Tuning a minibinder against a bacterial TPR repeat-containing protein

A methionine on a target helix, flanked by a second methionine, an aspartate and an arginine, marks the site addressed here. The target is a bacterial TPR repeat-containing protein, possibly a single domain of it, and the binder is a 63-residue miniprotein.

Target sequence: MAELPDSIYGEIKRLCAVGDEHAERQAYPNAVASYWAAWDLLPEPKTEWNAATWILVAIGDANYLGEDYVAGRDNLSYAMRCPGAIGNPFIHLRLGQCQFEIGNFERAADELMRAYMGEGREIFDEDDPKYFQFLASRATDIQ

Starting binder: KKSKEIDVKNSKEGKKAIEKVLEKLSEEIKKNPIFVKIAELDEFKYILIKIGNFVFQFKFEKD

The two are predicted to dock like this:
């Protein structure tokens, strides 16, 4: 995997930091806008960079926190094309939560199970207990 | 960015990429314990296998 030029990498990090500041203030649409600006700096093909994964996950996380579950589902699904995404417990968790909120319960269960398989019950501890309760109602051999 | 419409089925580049992954995996197997987790969801069985930095997840019907 090639490395990004330092100037592009630095500006991506700066825009993502701005996005993070917005997210900390619960200004999720502004956070998403800053993250998309960072995405626009990626050279083509954009999905081959490690940074592509970070940026899309940040967008999907902000979508989820801002209750835009359709956007979160779409962006986190797209992140699965990027390096290191498949099997990443947090990405599966957020995608599963978005699918749950949309009502796609079969996909939600699959994604939440993948998050559980990768990191265990603890990945669910910071969020509404309903997600793990949902998974536990359908799965066996989980704790 | 170069290029490649690689015919993945038989491409020399595809075979080299696979061989590289297998070499790295072989090194990880020598250095690290293998962790296996199994769980069930509906009619499916999920298996995770972790060897160092390599993680494999499988989903298949219990039948």
């Amino acid at each position: 995997m090639a490395e990004l030029p330092d100037s592009i990498y630095g500006e991506i990090k700066r825009l993502c930091a701005v996005g993070d500041e917005h997210a900390e203030r619960q200004a999720y649409p502004n956070a998403v806008a800053s993250y998309w600006a960072a995405w626009d700096l990626l050279p083509e093909p954009k999905t081959e960079w490690n940074a592509a994964t970070w940026i899309l996950v940040a967008i999907g996380d902000a979508n989820y926190l801002g209750e835009d579950y359709v956007a979160g589902r779409d962006n986190l699904s797209y992140a699965m094309r990027c390096p290191g995404a498949i099997g990443n417990p947090f990405i599966h968790l957020r995608l599963g939560q978005c699918q749950f909120e949309i009502g796609n319960f079969e996909r939600a269960a699959d994604e939440l199970m993948r998050a559980y398989m990768g990191e265990g019950r603890e990945i669910f501890d910071e969020d509404d207990p309903k997600y793990f309760q949902f998974l536990a109602s359908r799965a066996t051999d989980i704790q | 960015k170069k290029s490649k419409e690689i015919d993945v089925k038989n491409s020399k580049e595809g075979k080299k990429a696979i061989e590289k992954v297998l070499e790295k995996l072989s090194e990880e197997i020598k250095k690290n314990p293998i962790f296996v987790k199994i769980a069930e969801l509906d009619e499916f069985k999920y298996i995770l296998i972790k060897i160092g930095n390599f993680v494999f997840q499988f989903k298949f019907e219990k039948d």

All structures and effects described here come from computation, and none from experiment. Substitutions are always in the binder, and residues numbered above 63 belong to the target. Each trial is compared with the template, the best design up to that point.

That methionine is the target's M117, and at the start the binder's K37, Y46 and L48 rest against it. The neighbouring M113 meets binder A39, L41 and Y46. Binder K59 and D42 form salt bridges with target D110 and R138 respectively, and E40 pairs its backbone with that of target T140.

Trial 1. K1D with L41V scores below the template in the prediction. L41, on the binder's second strand, lies against target A109, M113, R138 and A139, whereas K1 has no lasting contact. The variant cannot be placed reliably, so its contacts are unknown. Valine is shorter and branches near the backbone, and it may fail to fill the space leucine occupies.

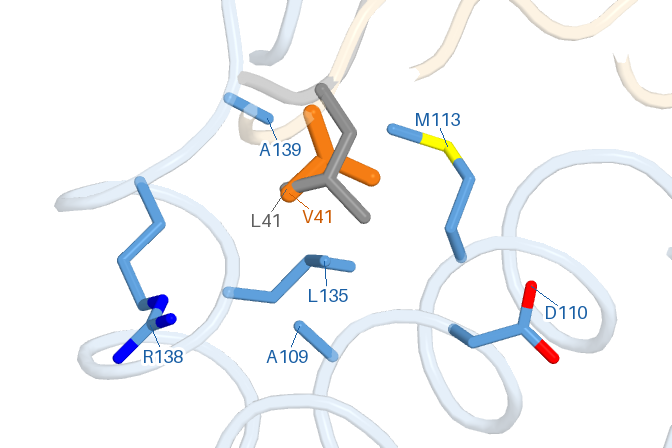
L41V near target A109, M113, R138 and A139, with the old side chain gray, the new one orange and target residues blue. The close-ups each come from a single predicted structure, whose polar contacts are dashed; the description keeps to bonds found in a majority of the models.

Trial 2. E40L and I47F together are predicted to be deleterious. The binding mode becomes uncertain, and the old contacts do not explain why. E40 bonds to target T140 through its backbone, which leucine could also do, and I47, on the third strand, only grazes target M117.

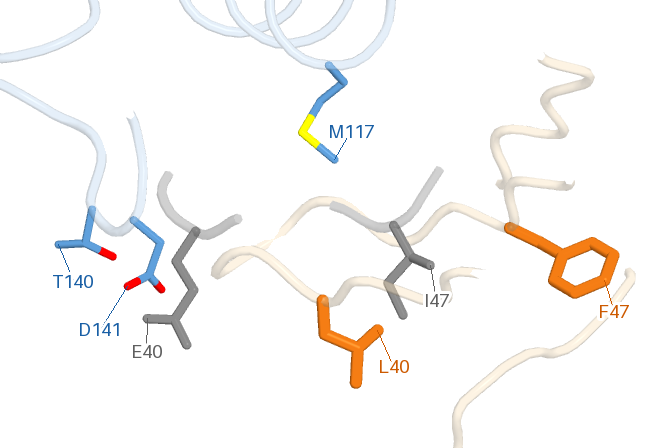
E40L and I47F overlaid on the earlier pose, with target M117, T140 and D141.

Trial 3. With E40D and L41Q, predicted affinity is lower. Again no dependable complex emerges. Aspartate keeps the charge at position 40, while glutamine brings a polar amide into the largely nonpolar patch around target A109 and M113, which makes L41Q the likelier cause.

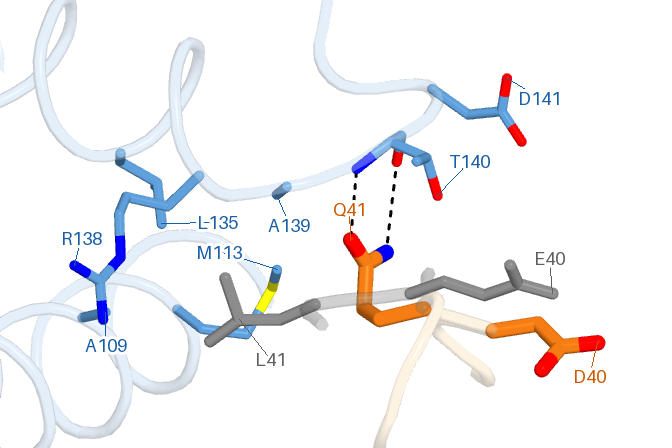
L41Q and E40D beside target A109, M113, R138, A139 and T140.

Trial 4. K1M with F35Y is predicted to be neutral, and the template stays. Neither position holds a steady contact before or after. Binder K37 loses its hydrogen bond to the backbone of target Y116, which suggests that this bond contributes little here.

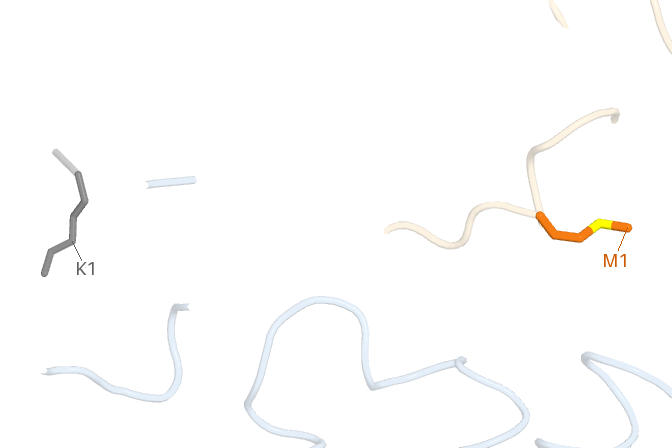
K1M, with the old binder overlaid on the new pose and no target residue near enough to draw.

Trial 5. The combination of K1L, L41A and L48F comes out behind in the prediction. There is no trustworthy pose to inspect. Alanine would strip away most of the side chain that meets target A109 and M113, and phenylalanine would put a rigid ring where L48 fits against target M117. Either could be costly.

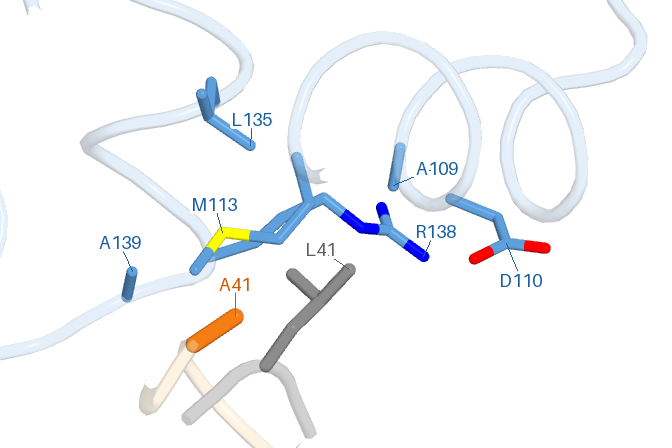
L41A among target A109, M113, R138 and A139.

Trial 6. D42E, L48I and K59E jointly lower predicted affinity. The model no longer settles on a placement. K59, on the fourth strand, forms a salt bridge with target D110, so glutamate would turn attraction into repulsion. That is the simplest explanation, although the other substitutions could disturb D42's bridge to target R138 and L48's fit against M117.

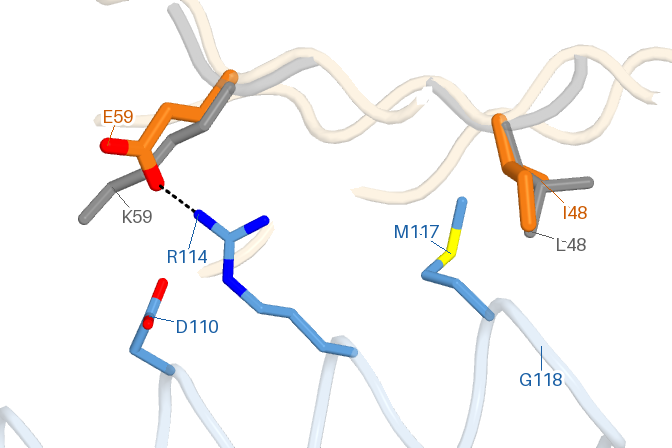
K59E and L48I with target D110, R114, M117 and G118.

Trial 7. K2I with K45R scores far above the template in the prediction, and both are carried forward. Neither position makes a steady target contact in either model. The visible change is at E5, on the binder's first strand, which now lies against target I86 and G87 and hydrogen-bonds to the G87 backbone. The effect seems indirect, perhaps because isoleucine, which favors strands, helps order this end of the binder, but the two substitutions cannot be separated.

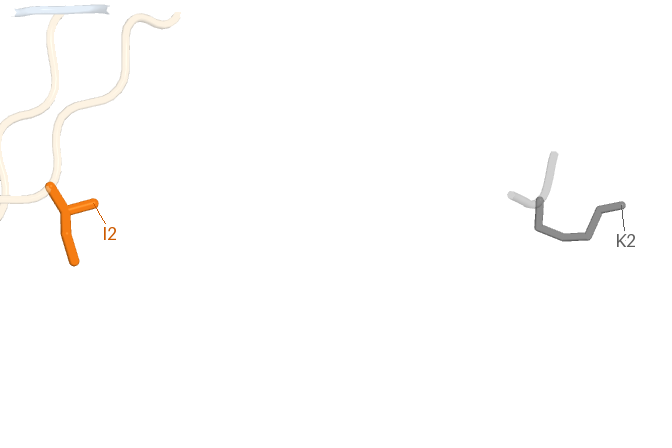
K2I, with the old binder overlaid on the new pose and no target residue within drawing range.

Trial 8. E5N and Y46E are predicted to be strongly deleterious. In the template, E5 supplements its loop contacts with a hydrogen bond to target H92 and a salt bridge to R114. Y46, on the third strand, covers both target methionines and hydrogen-bonds to D110. The variant has no reliable pose. Asparagine lacks the charge and reach of E5, while glutamate at 46 would remove the ring and bring an acid near D110.

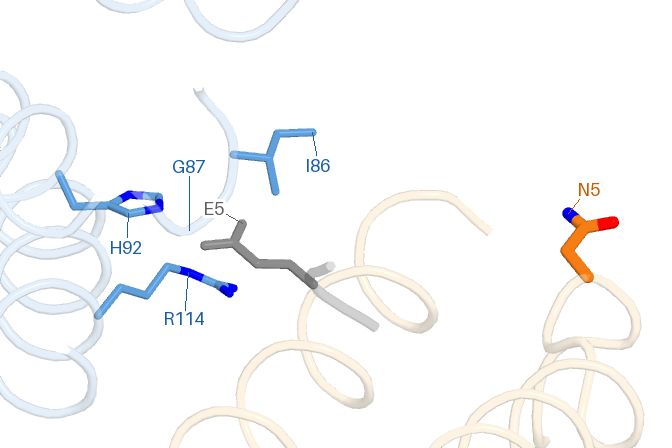
E5N overlaid on the earlier pose, with target I86, G87, H92 and R114.

Trial 9. With I47V, Q57L and E61L, predicted affinity is higher, and this variant becomes the template. Q57, on the fourth strand, only skims the target, whereas leucine settles against R114 and M117. A nonpolar side chain suits both the methionine and the aliphatic stem of the arginine, so Q57L plausibly contributes, even as binder E5 loses its close packing with R114. Position 47 still just brushes M117, and 61 makes no lasting contact.

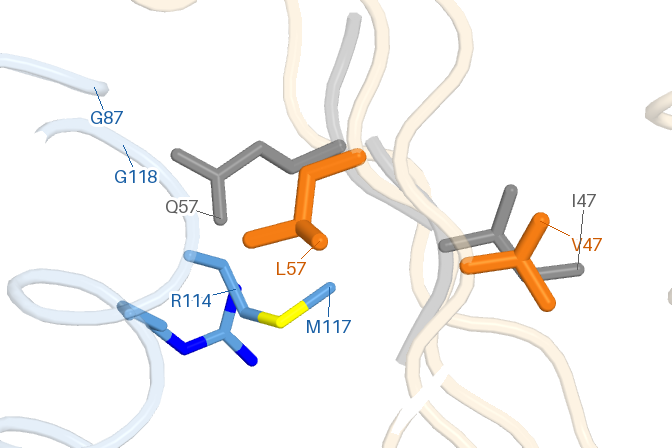
Q57L and I47V near target G87, R114, M117 and G118.

Trial 10. K37R with K59F comes out far behind in the prediction. Arginine at 37 keeps the lysine's contacts with target Y116 and M117 and adds a hydrogen bond to the M117 backbone. Phenylalanine at 59 hardly reaches target D110 or R114, and the salt bridge to D110 is gone. Losing that bridge probably outweighs both the added bond and any relief from having a lysine near the positive R114.

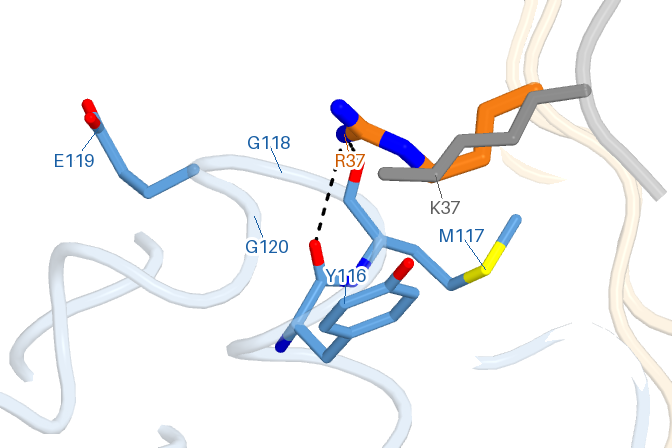
K37R beside target Y116, M117, G118 and G120.

Trial 11. Predicted affinity is much lower with K1S, A39R and Y46I. Isoleucine still meets both target methionines but cannot make the tyrosine's hydrogen bond to D110. Arginine at 39 extends beyond M113 to M117, and position 1 stays marginal. Elsewhere, binder S3 gains a hydrogen bond to the backbone of target I86 and binder D42 one to that of R138, while E5 loses its bond to target H92 and K37 its bond to Y116. The long arginine may be shifting the binder, so the missing hydroxyl need not be the whole cause.

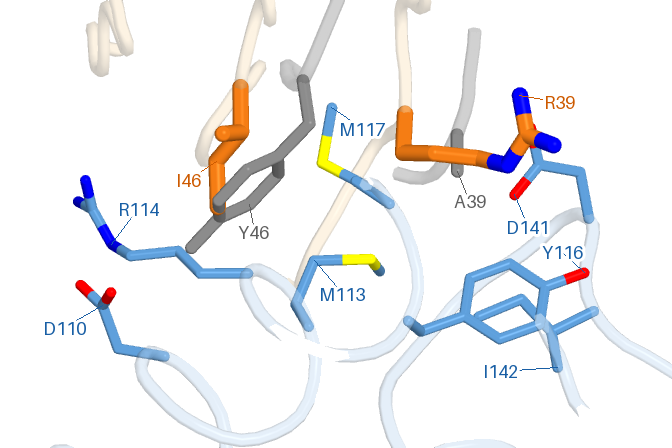
A39R and Y46I with target D110, M113, Y116, M117 and D141.

Trial 12. E5S with L41W scores far below the template in the prediction. Serine only brushes the target, giving up the bonds to H92 and R114. Tryptophan keeps contact with target A109, R138 and A139 but reaches E106 and leaves M113. Its ring appears too large to sit where leucine does, though the loss of E5 could account for much of the drop.

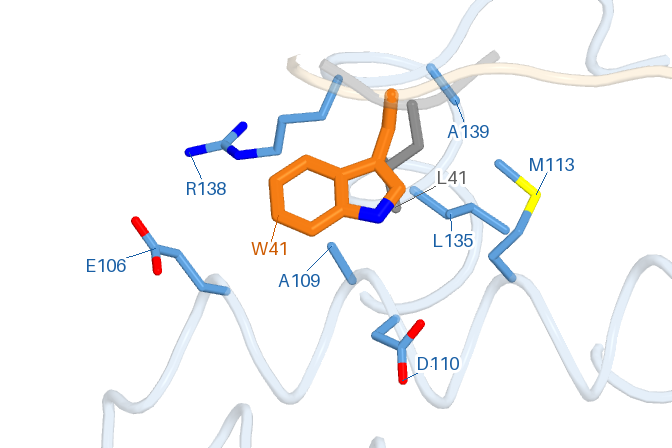
L41W among target E106, A109, M113, R138 and A139.

Trial 13. I2T and E40D are predicted to be beneficial, and both enter the template. In the current template's model, I2 touches target G87 and G118 and pairs with the G87 backbone; threonine makes no steady contact. D40 keeps the backbone bond to target T140 and remains near the like-charged D141. Elsewhere, binder E5 regains its packing with target R114, D42 adds a backbone bond to R138, and A39 leaves M113. These adjustments may help, but they do not clearly explain the gain. That D40 is accepted here strengthens the suspicion of L41Q in trial 3.

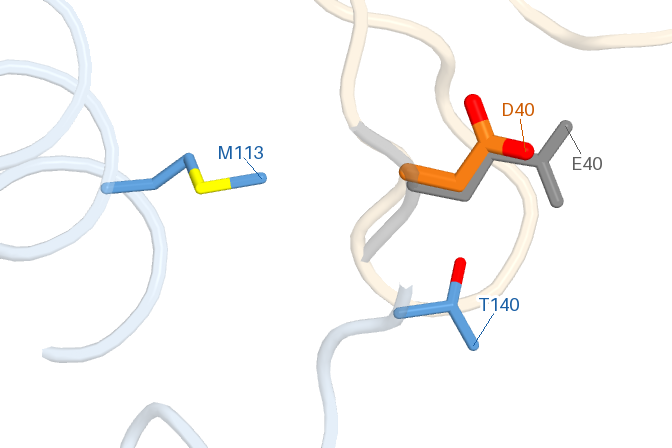
E40D with target M113 and T140.

Trial 14. A39Q with L41A is predicted to be highly deleterious. Of the leucine's target partners, alanine retains only A139. Glutamine at 39 meets M113 and M117, where the alanine lay against target D141. Binder S3 gains contact with target I86, but E5 loses its hydrogen bonds to G87 and H92 and comes near the like-charged E111. Emptying one position while enlarging its neighbour seems to unseat even the first strand.

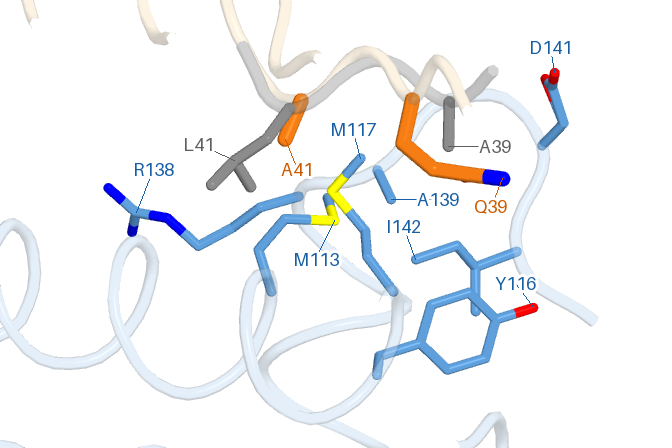
L41A and A39Q near target M113, M117, R138, A139 and D141.

Trial 15. Together, S3G, K37H and L57V come out well behind in the prediction, by a large margin. Valine loses M117 and scarcely reaches R114 on the target. Histidine lies against target Y116 and M117 without the lysine's hydrogen bond, although trial 4 suggests that bond is dispensable. Position 3 has only glancing contacts, but glycine could loosen the first strand, consistent with E5 losing its bond to the target's G87 backbone.

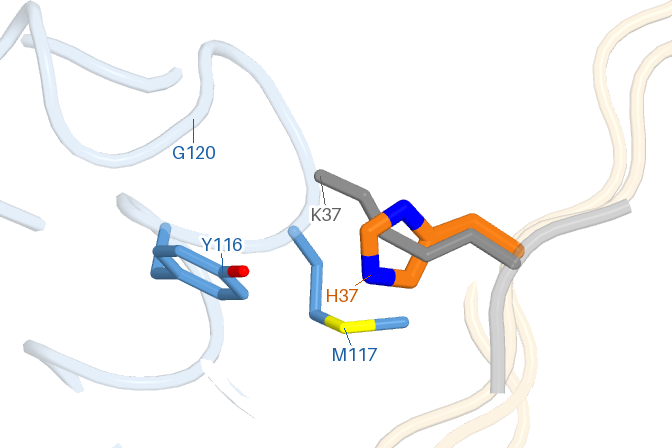
K37H beside target Y116, M117 and G120.

Trial 16. With E5H, I38M and L57W, predicted affinity is far lower. Histidine still touches target I86 and R114, but the salt bridge and the hydrogen bonds to G87 and H92 disappear. Tryptophan spreads over target G87 and G118 as well as R114 and M117, and position 38 remains peripheral. The broader contact apparently cannot replace the polar bonds of E5, and the ring may itself crowd the loop.

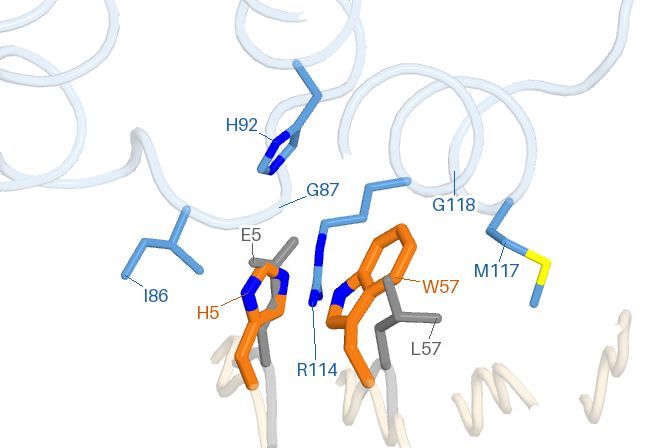
E5H and L57W with target I86, G87, H92, R114 and M117.

Trial 17. I38H with Y46N scores far below the template in the prediction. The variant's placement is too uncertain to read. I38 only skirts target M117 and D141, so suspicion falls on Y46N: asparagine can hydrogen-bond, but it is probably too short and polar to cover the methionines while reaching D110.

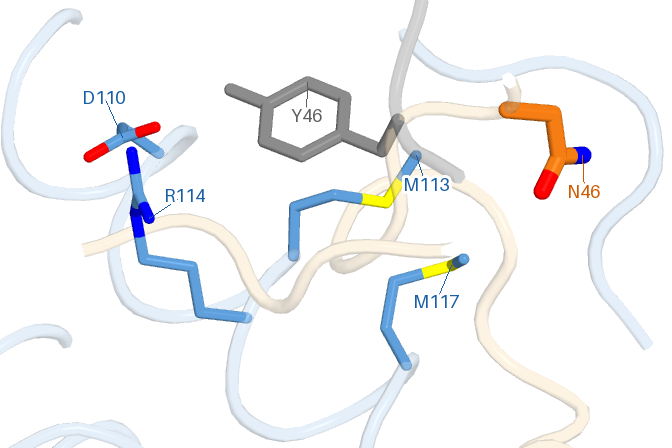
Y46N overlaid on the earlier pose, with target D110, M113, R114 and M117.

The best design is the template from trial 13, carrying K2T, E40D, K45R, I47V, Q57L and E61L. Its predicted affinity is far higher than that of the starting binder, and its interface is modelled with confidence.

Final binder: KTSKEIDVKNSKEGKKAIEKVLEKLSEEIKKNPIFVKIADLDEFRYVLIKIGNFVFLFKFLKD

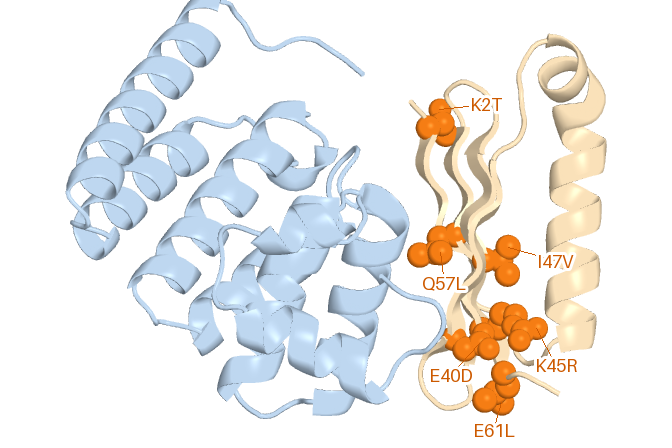
The final complex, with the target pale blue, the binder pale orange and side chains that differ from the start as orange spheres.

Every trial combines substitutions, so the preferences at single positions are inferences. The predictions favor a nonpolar centre of well-fitted side chains: binder L41 against target A109, M113, R138 and A139, L48 against M117, and L57 across R114 and M117. Tyrosine suits position 46, covering both methionines while bonding to D110.

Around that centre, the predictions favor complementary charges. Glutamate at binder position 5 links target G87, H92 and R114, and in the final model D7 also forms a salt bridge with R114. Lysine at 59 pairs with target D110, and aspartate at 42 with R138. The backbones of binder 40 and 42 bond to target T140 and R138, with a small alanine at 39 and K37 beside M117.

The changes to avoid, on these predictions, are replacing E5, Y46 or K59, enlarging A39, and exchanging the leucines at 41 and 57 for smaller or much bulkier side chains. Added contact is no guarantee of higher predicted affinity when these well-matched interactions are given up for it.